# Nanobody swaps at the surface of Mini-ribonuclease 3

The starting design is a 122-residue nanobody that lies against a mostly helical surface of Mini-ribonuclease 3 from a Clostridiales bacterium.

Target sequence: MEGEKAQALHPLKLAYIGDAVYTLYCRNKVVGSGHKPKQLHRMVTQKVRAGAQAEAMQSLWRHLTNREEEIAKRGRNTHAGHSCPKGATTEEYALSTAFEALVGYLYLTKQHERLQTLLTIIEVENAKDSFAY

Starting binder: QVQLVESGGGLVQAGGSLRLSCAASGRTSNILSMGWFRQAPGKERDIVAAIIFDIGETYYADSVKGRFTISRDNAKNTVYLQMNSLKPEDTAVYYCNARRPTENVFFFYTSWGQGTQVTVSS

Here is the predicted structure of the unmutated complex.
């Protein structure tokens, strides 16, 4: 997808793509383990839940380009209302949408090496055991 | 492929220092990051420190901040871990790790060294 078209997408459409991309990334990291499918599900859920994504987003802010920061802020601001999913604070939900919008943007614009750099930052700052895979 | 060889481990008294080295050889031109991990008996392998090559940023586990320093030799494909003010709880096998990109955003080429033992006595 062209960069101008991706920039113009509503943040929730970017997050729609980013949710799938990040979930698949997390699944790929654990699928080669010796764990049973039920444990794989729990392992992935711990990384894709809103709280975990909010932590991931917090570790990325200082590393973002101006454009990436704009995309993430648009995602964070999408939930200007008061409703959020059970088990997450309003701030965690906003940050998780920012994170997924950022991931979706980089994926749709084919910035794969940049996305891999940001994923590596998350792993070294927030996921102490994820380098083992 | 990247081959990693750790060196510099050994036995040291608490409060002492060691310097670990990790030499990378083979396909090293596109390394994204290198890092140090450690594994104590009966425990999982934990990150100690990492350096992200293209941005130059370093990261440390909270338990080693202020005591350990990761660095890279600009002229060589070698990273170091300077370990100061060592404690008995730092006793572990220390592993070097390197990560390179693949064509698929979902996968990385990951290489591990053989490990080097660090033992800190009271």
């Amino acid at each position: 997808m062209e960069g101008e078209k991706a920039q113009a997408l509503h943040p929730l459409k970017l997050a729609y793509i980013g949710d799938a991309v990040y979930t698949l990334y997390c699944r790929n990291k654990v699928v080669g383990s010796g764990h049973k499918p039920k444990q794989l599900h729990r392992m992935v859920t711990q990384k894709v839940r809103a709280g975990a994504q909010a932590e991931a987003m917090q570790s990325l802010w200082r590393h973002l380009t101006n454009r990436e920061e704009e995309i993430a802020k648009r995602g964070r601001n999408t939930h200007a209302g008061h409703s959020c999913p059970k088990g997450a604070t309003t701030e965690e939900y906003a940050l998780s949408t920012a994170f997924e919008a950022l991931v979706g943007y980089l994926y749709l614009t084919k910035q794969h090496e940049r996305l891999q750099t940001l994923l590596t930052i998350i792993e070294v700052e927030n996921a102490k055991d994820s380098f083992a895979y | 492929q990247v081959q990693l060889v750790e060196s510099g481990g050994g036995l040291v008294q608490a409060g002492g220092s060691l310097r670990l080295s990790c030499a990378a050889s083979g396909r090293t031109s596109n390394i994204l990051s290198m890092g140090w991990f450690r594994q104590a008996p009966g425990k999982e392998r934990d990150i100690v420190a990492a350096i992200i090559f293209d941005i130059g940023e370093t990261y440390y586990a909270d338990s080693v901040k202020g005591r350990f320093t990761i660095s890279r030799d600009n002229a060589k494909n070698t990273v170091y871990l300077q370990m100061n003010s060592l404690k008995p709880e730092d006793t572990a096998v220390y592993y070097c790790n390197a990560r390179r990109p693949t064509e698929n955003v979902f996968f990385f080429y990951t290489s591990w060294g053989q490990g080097t033992q660090v033992t800190v006595s009271s």

Numbering is sequential along each chain, not by antibody convention. In the binder's CDR3, Val105, Phe106 and Phe108 cover a patch around target Tyr25, Tyr107 and Gln116, while Arg99 pairs with target Glu123. CDR2 rests on target His63, Ile121 and Val124, and the framework meets the target's C-terminal loop.

All structures and effects on binding are computed, not measured. Each trial modifies the parent sequence, the best design so far. Swapped residues are the binder's, and the residues they contact are the target's.

## Trial 1

D54E and P101A replace Asp54, which grazes Thr117, and Pro101, which grazes Glu113 and Gln116. Against the parent sequence, the pair likely wins on binding and is kept. Glu54 hydrogen-bonds to Thr117 and forms a salt bridge with Arg114, probably through its longer reach. Ala101 stays peripheral.

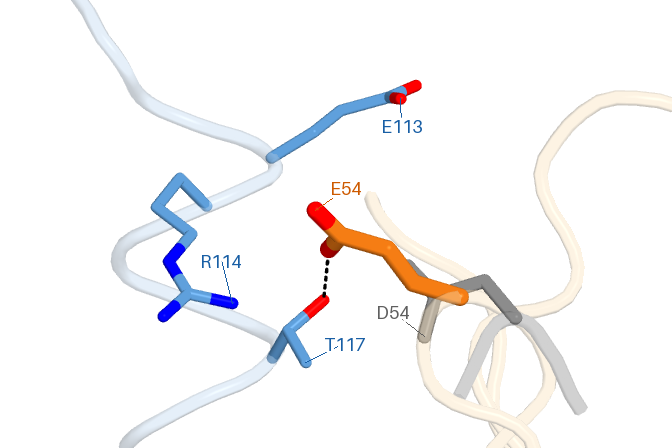
D54E (old side chain gray, new orange) with target Glu113, Arg114 and Thr117 (blue). Each close-up shows one of several predicted models, with close polar atoms joined by dashes; only those that persist from model to model count as bonds in the text.

## Trial 2

E57D shortens a side chain contacting Arg62 and His63, and F108I removes a ring from Tyr25 and Gln116. The predicted effect is favorable, and both carry forward. Both positions keep their partners, while binder Val105 gains a backbone hydrogen bond to Gln116. The smaller isoleucine may let CDR3 settle better.

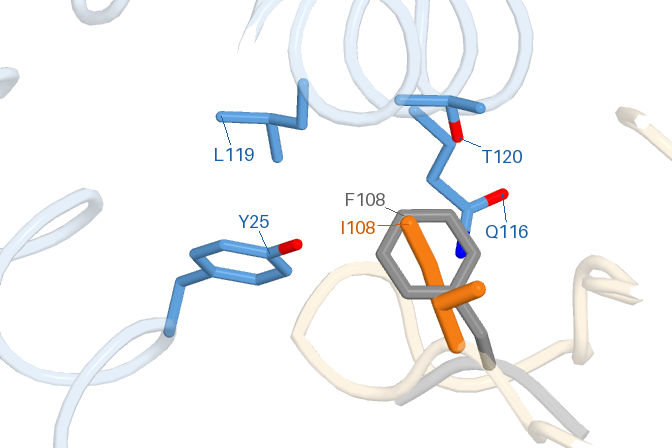
F108I with target Tyr25 and Gln116.

## Trial 3

E54Y replaces a hydrogen-bond partner of Thr117, and T110R a threonine that brushes Lys29. Predicted binding comes out about equal to that of the parent sequence, which stands. Tyr54 bonds to Glu113 instead. Arg110 pairs with Glu123 but approaches Lys29, so attraction and repulsion may cancel.

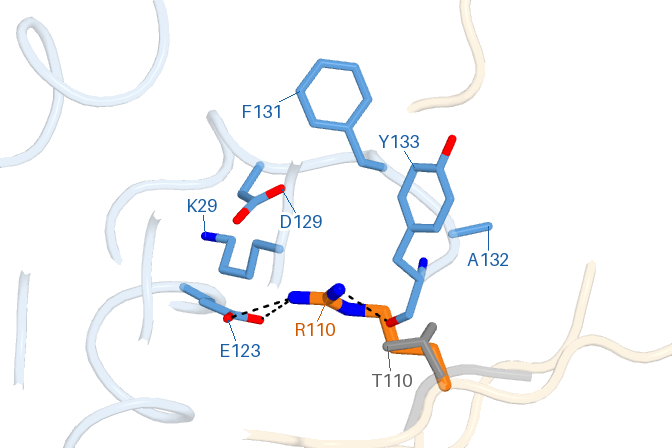
T110R with target Lys29 and Glu123.

## Trial 4

L32H alters a contact with Gln116, and F106D replaces a ring lying on Val21, Leu24 and target Tyr107. Engineered into the parent sequence, the swaps greatly loosen predicted binding and are dropped. The pose shifts, His32 bonds to Thr117, and Asp106 only skims Asn28. A carboxylate probably suits this hydrophobic patch poorly.

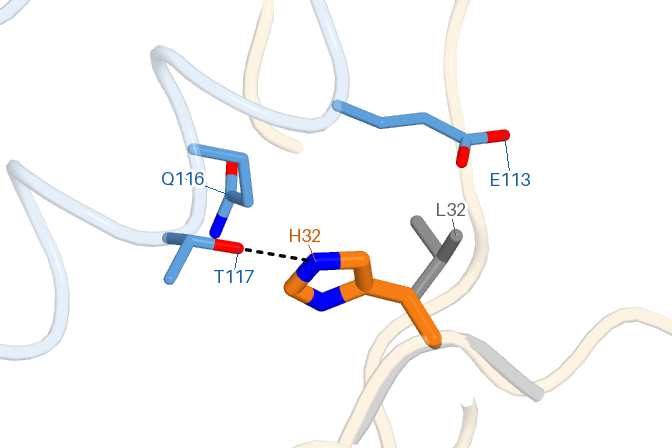
L32H with target Gln116 and Thr117, the old binder overlaid on the new pose.

## Trial 5

S33A changes a serine grazing Thr120, F106L the ring on the hydrophobic patch, and I108D a contact with Tyr25 and Gln116. Following these swaps, the binder is expected to bind less tightly, so none is kept. Leu106 meets Leu24 and Tyr25. Asp108 trades its packing for a salt bridge with Lys29, possibly a poor exchange.

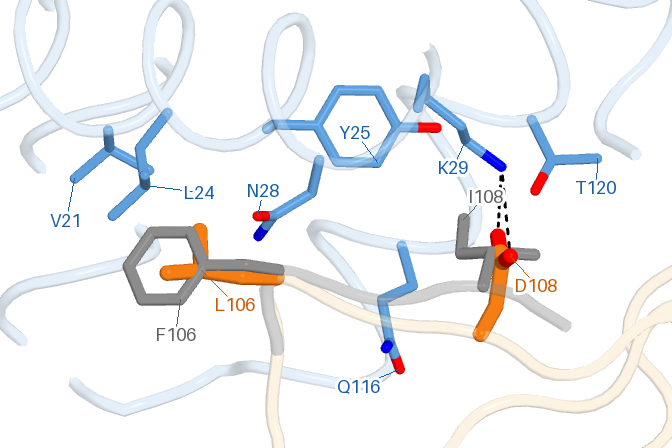
F106L and I108D with target Leu24, Tyr25 and Lys29.

## Trial 6

A50M enlarges the residue against Val124, and F106M replaces the ring on the hydrophobic patch. The pair likely loses on binding and is discarded. Both methionines retain the packing partners, and Met106 adds Tyr25, but its backbone bond to Asn28 disappears. Ordering two flexible side chains may be costly.

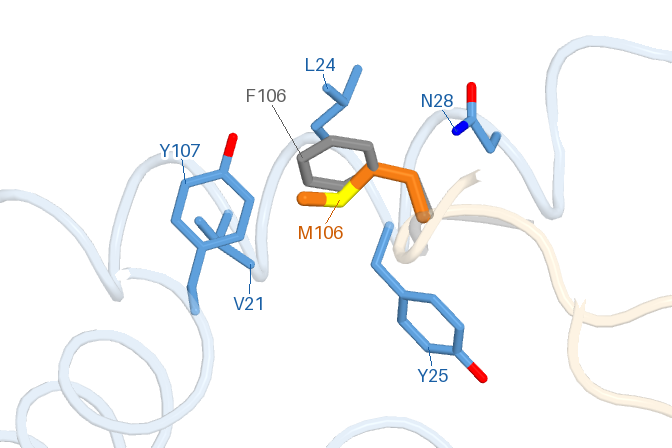
F106M with target Val21, Leu24 and Asn28.

## Trial 7

A50V and F106P alter the same contacts, with Val124 and the hydrophobic patch. Predicted binding comes out stronger, and both are kept. Val50 stays on Val124, Pro106 covers Val21 and Tyr25, and a backbone bond to Gln116 passes from binder Val105 to Thr102. Proline may brace the loop while valine fills space compactly.

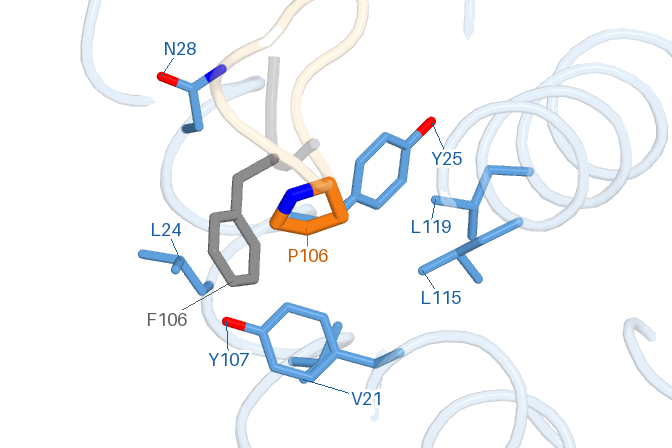
F106P with target Val21 and Tyr25.

## Trial 8

L32I reshapes a contact with Gln116, I55F enlarges one with His63 and Ile121, and A101I replaces an alanine grazing Gln116. Together they greatly loosen modelled binding and are dropped. In a shifted pose, Phe55 merely brushes Arg114 and binder Asp57 loses Arg62. Both new isoleucines meet Glu113 and Gln116, where crowding may displace the binder.

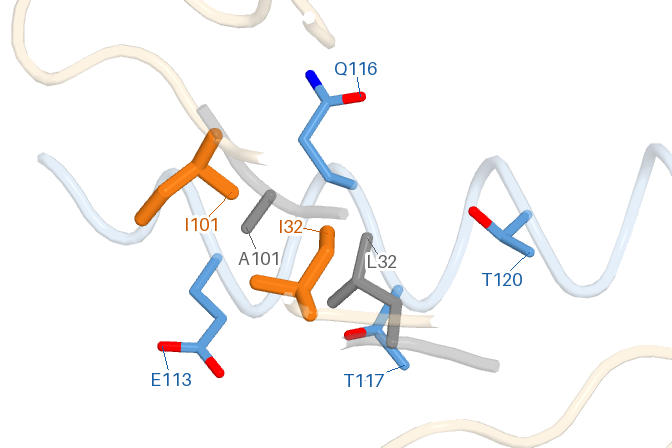
L32I and A101I with target Glu113 and Gln116.

## Trial 9

I55V trims a contact with His63 and Ile121, Y59I replaces a ring on Val124 and Glu125, and R99Y removes the charge paired with Glu123. The binder is predicted to bind more tightly, and all three carry forward. Val55 makes no lasting contact, but Ile59 takes over His63 and Ile121. Tyr99 spans Thr120, Glu123 and Val124, so broader packing may outweigh the lost polar contacts.

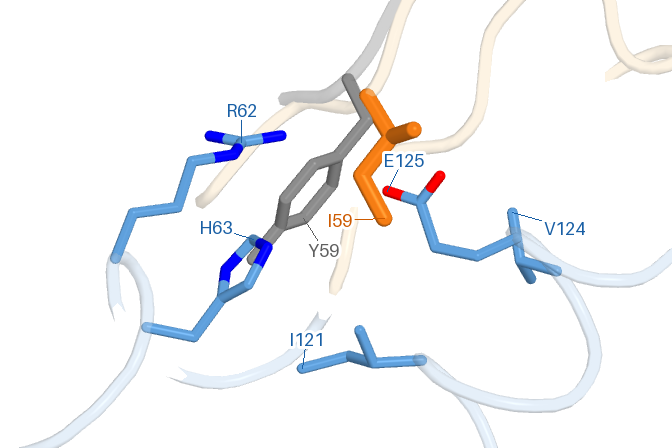
Y59I with target His63, Ile121 and Val124, the old binder overlaid on the new pose.

## Trial 10

Y99I removes that ring, A101T enlarges the residue grazing Gln116, and F107Y adds a hydroxyl to a ring on Leu24, Tyr25 and Asn28. The set likely loses heavily on binding and is discarded. Thr101 meets Gln116, Ile99 retains only Thr120, and binder Tyr107 leaves Leu24 and Tyr25 for Lys29. Reduced hydrophobic packing is a plausible cause.

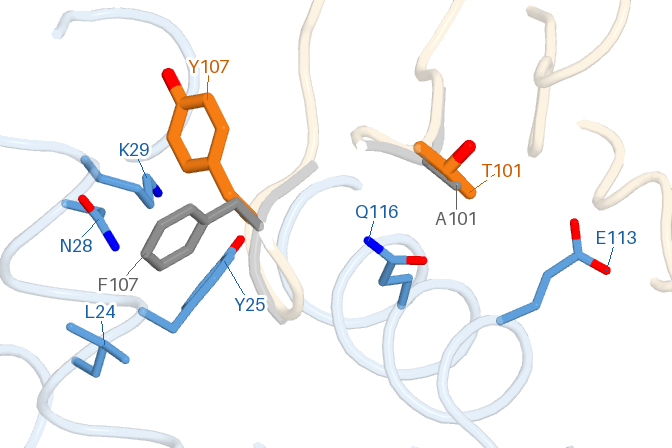
F107Y and A101T with target Leu24, Tyr25 and Gln116.

## Trial 11

V50I adds bulk against Val124, and Y99R replaces the ring across Thr120, Glu123 and Val124. The predicted effect is strongly unfavorable, and neither is kept. Ile50 still touches Val124, whereas Arg99 regains its salt bridge without reaching that valine. Charge pairing may be no substitute for the ring, although Ile50 could share the blame.

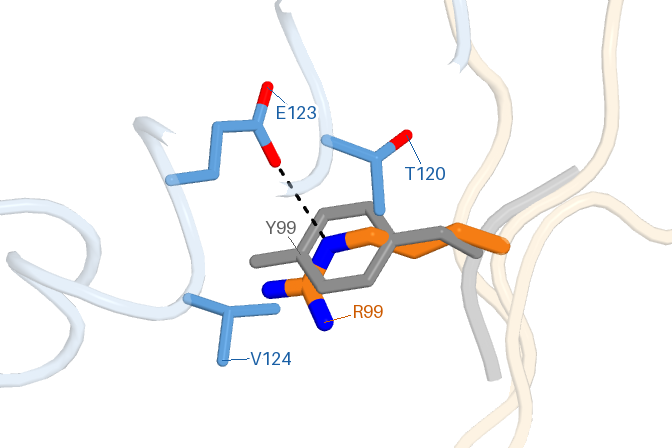
Y99R with target Thr120, Glu123 and Val124.

## Trial 12

I59R replaces a contact with His63, Ile121 and Val124, while Y109A and T110E change residues with no stable partner. Computed binding comes out stronger, and all three are kept. Arg59 hydrogen-bonds to the backbone of Val124, Glu125 and Ala127, plausibly capping the helix end, where free carbonyls welcome a positive donor. Ala109 and Glu110 remain unengaged, and binder Glu44 gains a salt bridge with Lys128.

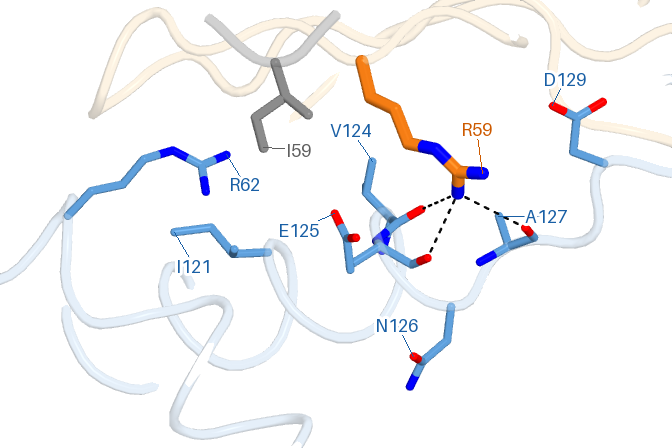
I59R with target Val124, Glu125 and Ala127.

## Trial 13

L32F and I108M replace residues that both touch Gln116 and Thr120, with Ile108 also on Tyr25. Engineered into the parent sequence, they greatly loosen predicted binding and are dropped. The binder shifts, leaving both on Glu113 and Gln116 and off Thr120. The branched originals probably fit this helix better.

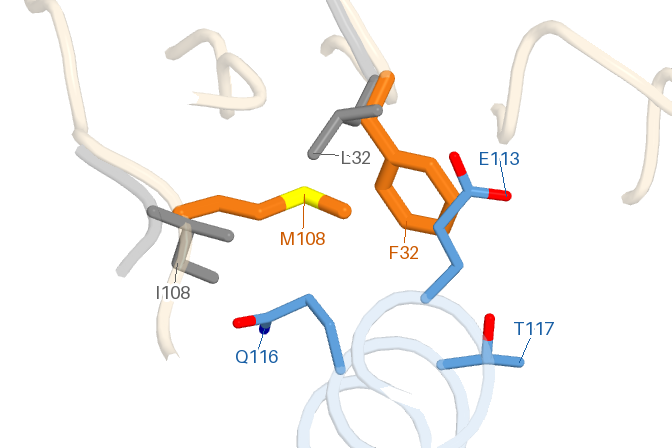
I108M and L32F with target Glu113 and Gln116, the old binder overlaid on the new pose.

## Trial 14

D57E lengthens the partner of Arg62, R59E reverses the charge at the helix end, and P106S replaces a contact with Val21, Tyr25 and Leu115. The binder is expected to bind far less tightly, so the parent sequence stands. Glu57 keeps its contacts, and Ser106 leaves Val21 and Leu115. Glu59 pairs with Arg62 and Lys128 but loses the backbone bonds and sits near Glu125, which probably repels it.

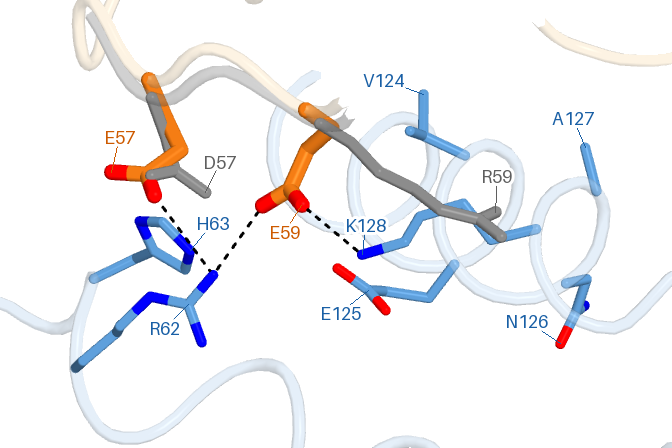
R59E and D57E with target Arg62, Glu125 and Lys128.

## Trial 15

A101Q extends a residue skimming Glu113 and Gln116, and P106I replaces the proline on Val21, Tyr25 and Leu115. The pair likely loses on binding and is discarded. Gln101 hydrogen-bonds to Gln116, and Ile106 meets Val21, Leu24 and target Tyr107. These contacts do not explain the loss, though a looser loop might.

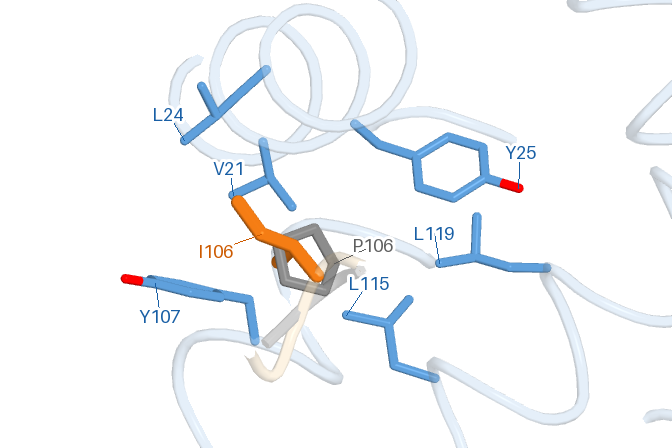
P106I with target Val21, Leu24 and Tyr107.

## Trial 16

V105L alters a contact with target Tyr107 and His112, and F107Y one with Leu24, Tyr25 and Asn28. The predicted effect is unfavorable, and neither is kept. Leu105 retains only His112. Binder Tyr107 again leaves Leu24 and Tyr25, suggesting that its hydroxyl fits poorly there.

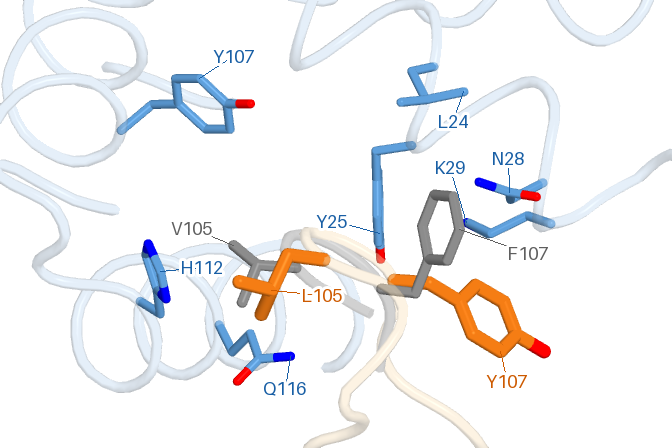
F107Y and V105L with target Leu24, Tyr25 and His112.

## Trial 17

E54D shortens the residue on Thr117, and Y99K replaces the ring over Thr120, Glu123 and Val124. Predicted binding comes out weaker, and both are dropped. Asp54 scarcely reaches Thr117. Lys99 pairs with Glu123 but lies near Lys29, so repulsion may compound the reduced packing.

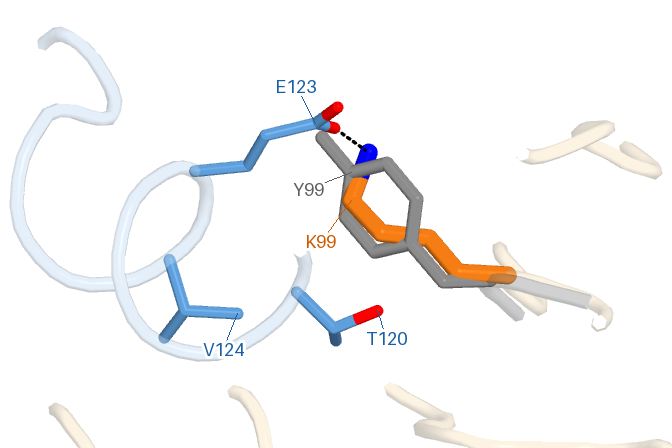
Y99K with target Thr120, Glu123 and Val124.

## Trial 18

S29G changes a serine grazing Glu113, I52T a contact with Ile121 and Val124, and I108F one with Tyr25, Gln116 and Thr120. Together they greatly loosen predicted binding and are discarded. The binder cannot be placed reliably, so no contacts are available to explain the result.

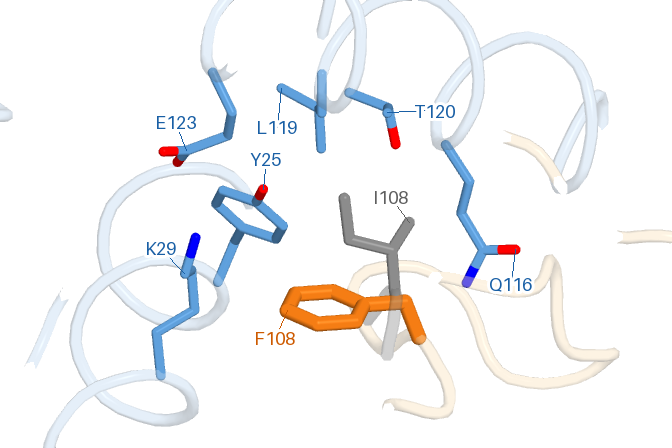
I108F with target Tyr25, Gln116 and Thr120.

## Final design

The best design comes from trial 12 and is predicted to bind far better than the start, through a confidently modelled interface. It carries A50V, D54E, I55V, E57D, Y59R, R99Y, P101A, F106P, F108I, Y109A and T110E.

Final binder: QVQLVESGGGLVQAGGSLRLSCAASGRTSNILSMGWFRQAPGKERDIVAVIIFEVGDTRYADSVKGRFTISRDNAKNTVYLQMNSLKPEDTAVYYCNAYRATENVPFIAESWGQGTQVTVSS

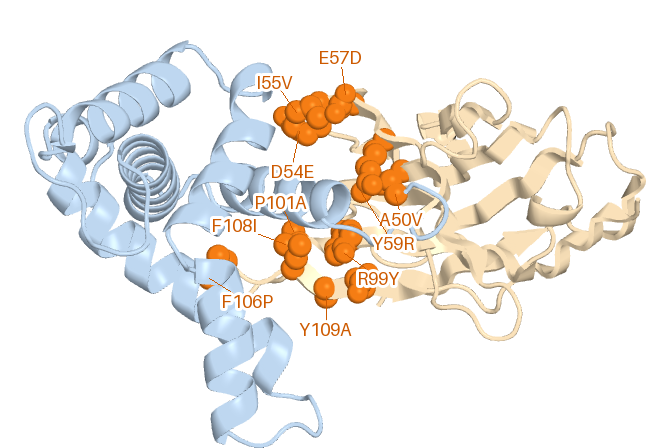
The final complex, with the target pale blue, the binder pale orange and side chains that differ from the start as orange spheres.

## What this target wants

Because every trial combines swaps, preferences at single positions are inferences. In CDR3, the predictions favor Val105, Pro106, Phe107 and Ile108, a hydrophobic run that covers the patch around target Tyr25 while the loop's backbone bonds to target Gln116. Along the target's last helix, they favor binder Leu32, a small Ala101, an aromatic Tyr99 and a compact Val50. The favored polar residues are binder Glu54 reaching Thr117, Asp57 pairing with Arg62, and Arg59 bonding to the backbone at the helix end.

The predictions disfavor designs with acidic residues at binder positions 59, 106 or 108, tyrosine at 107, larger side chains at 101, or replacements for Leu32, Tyr99 or Pro106. They also warn against giving up packing for a salt bridge, a trade that repeatedly accompanies weaker predicted binding.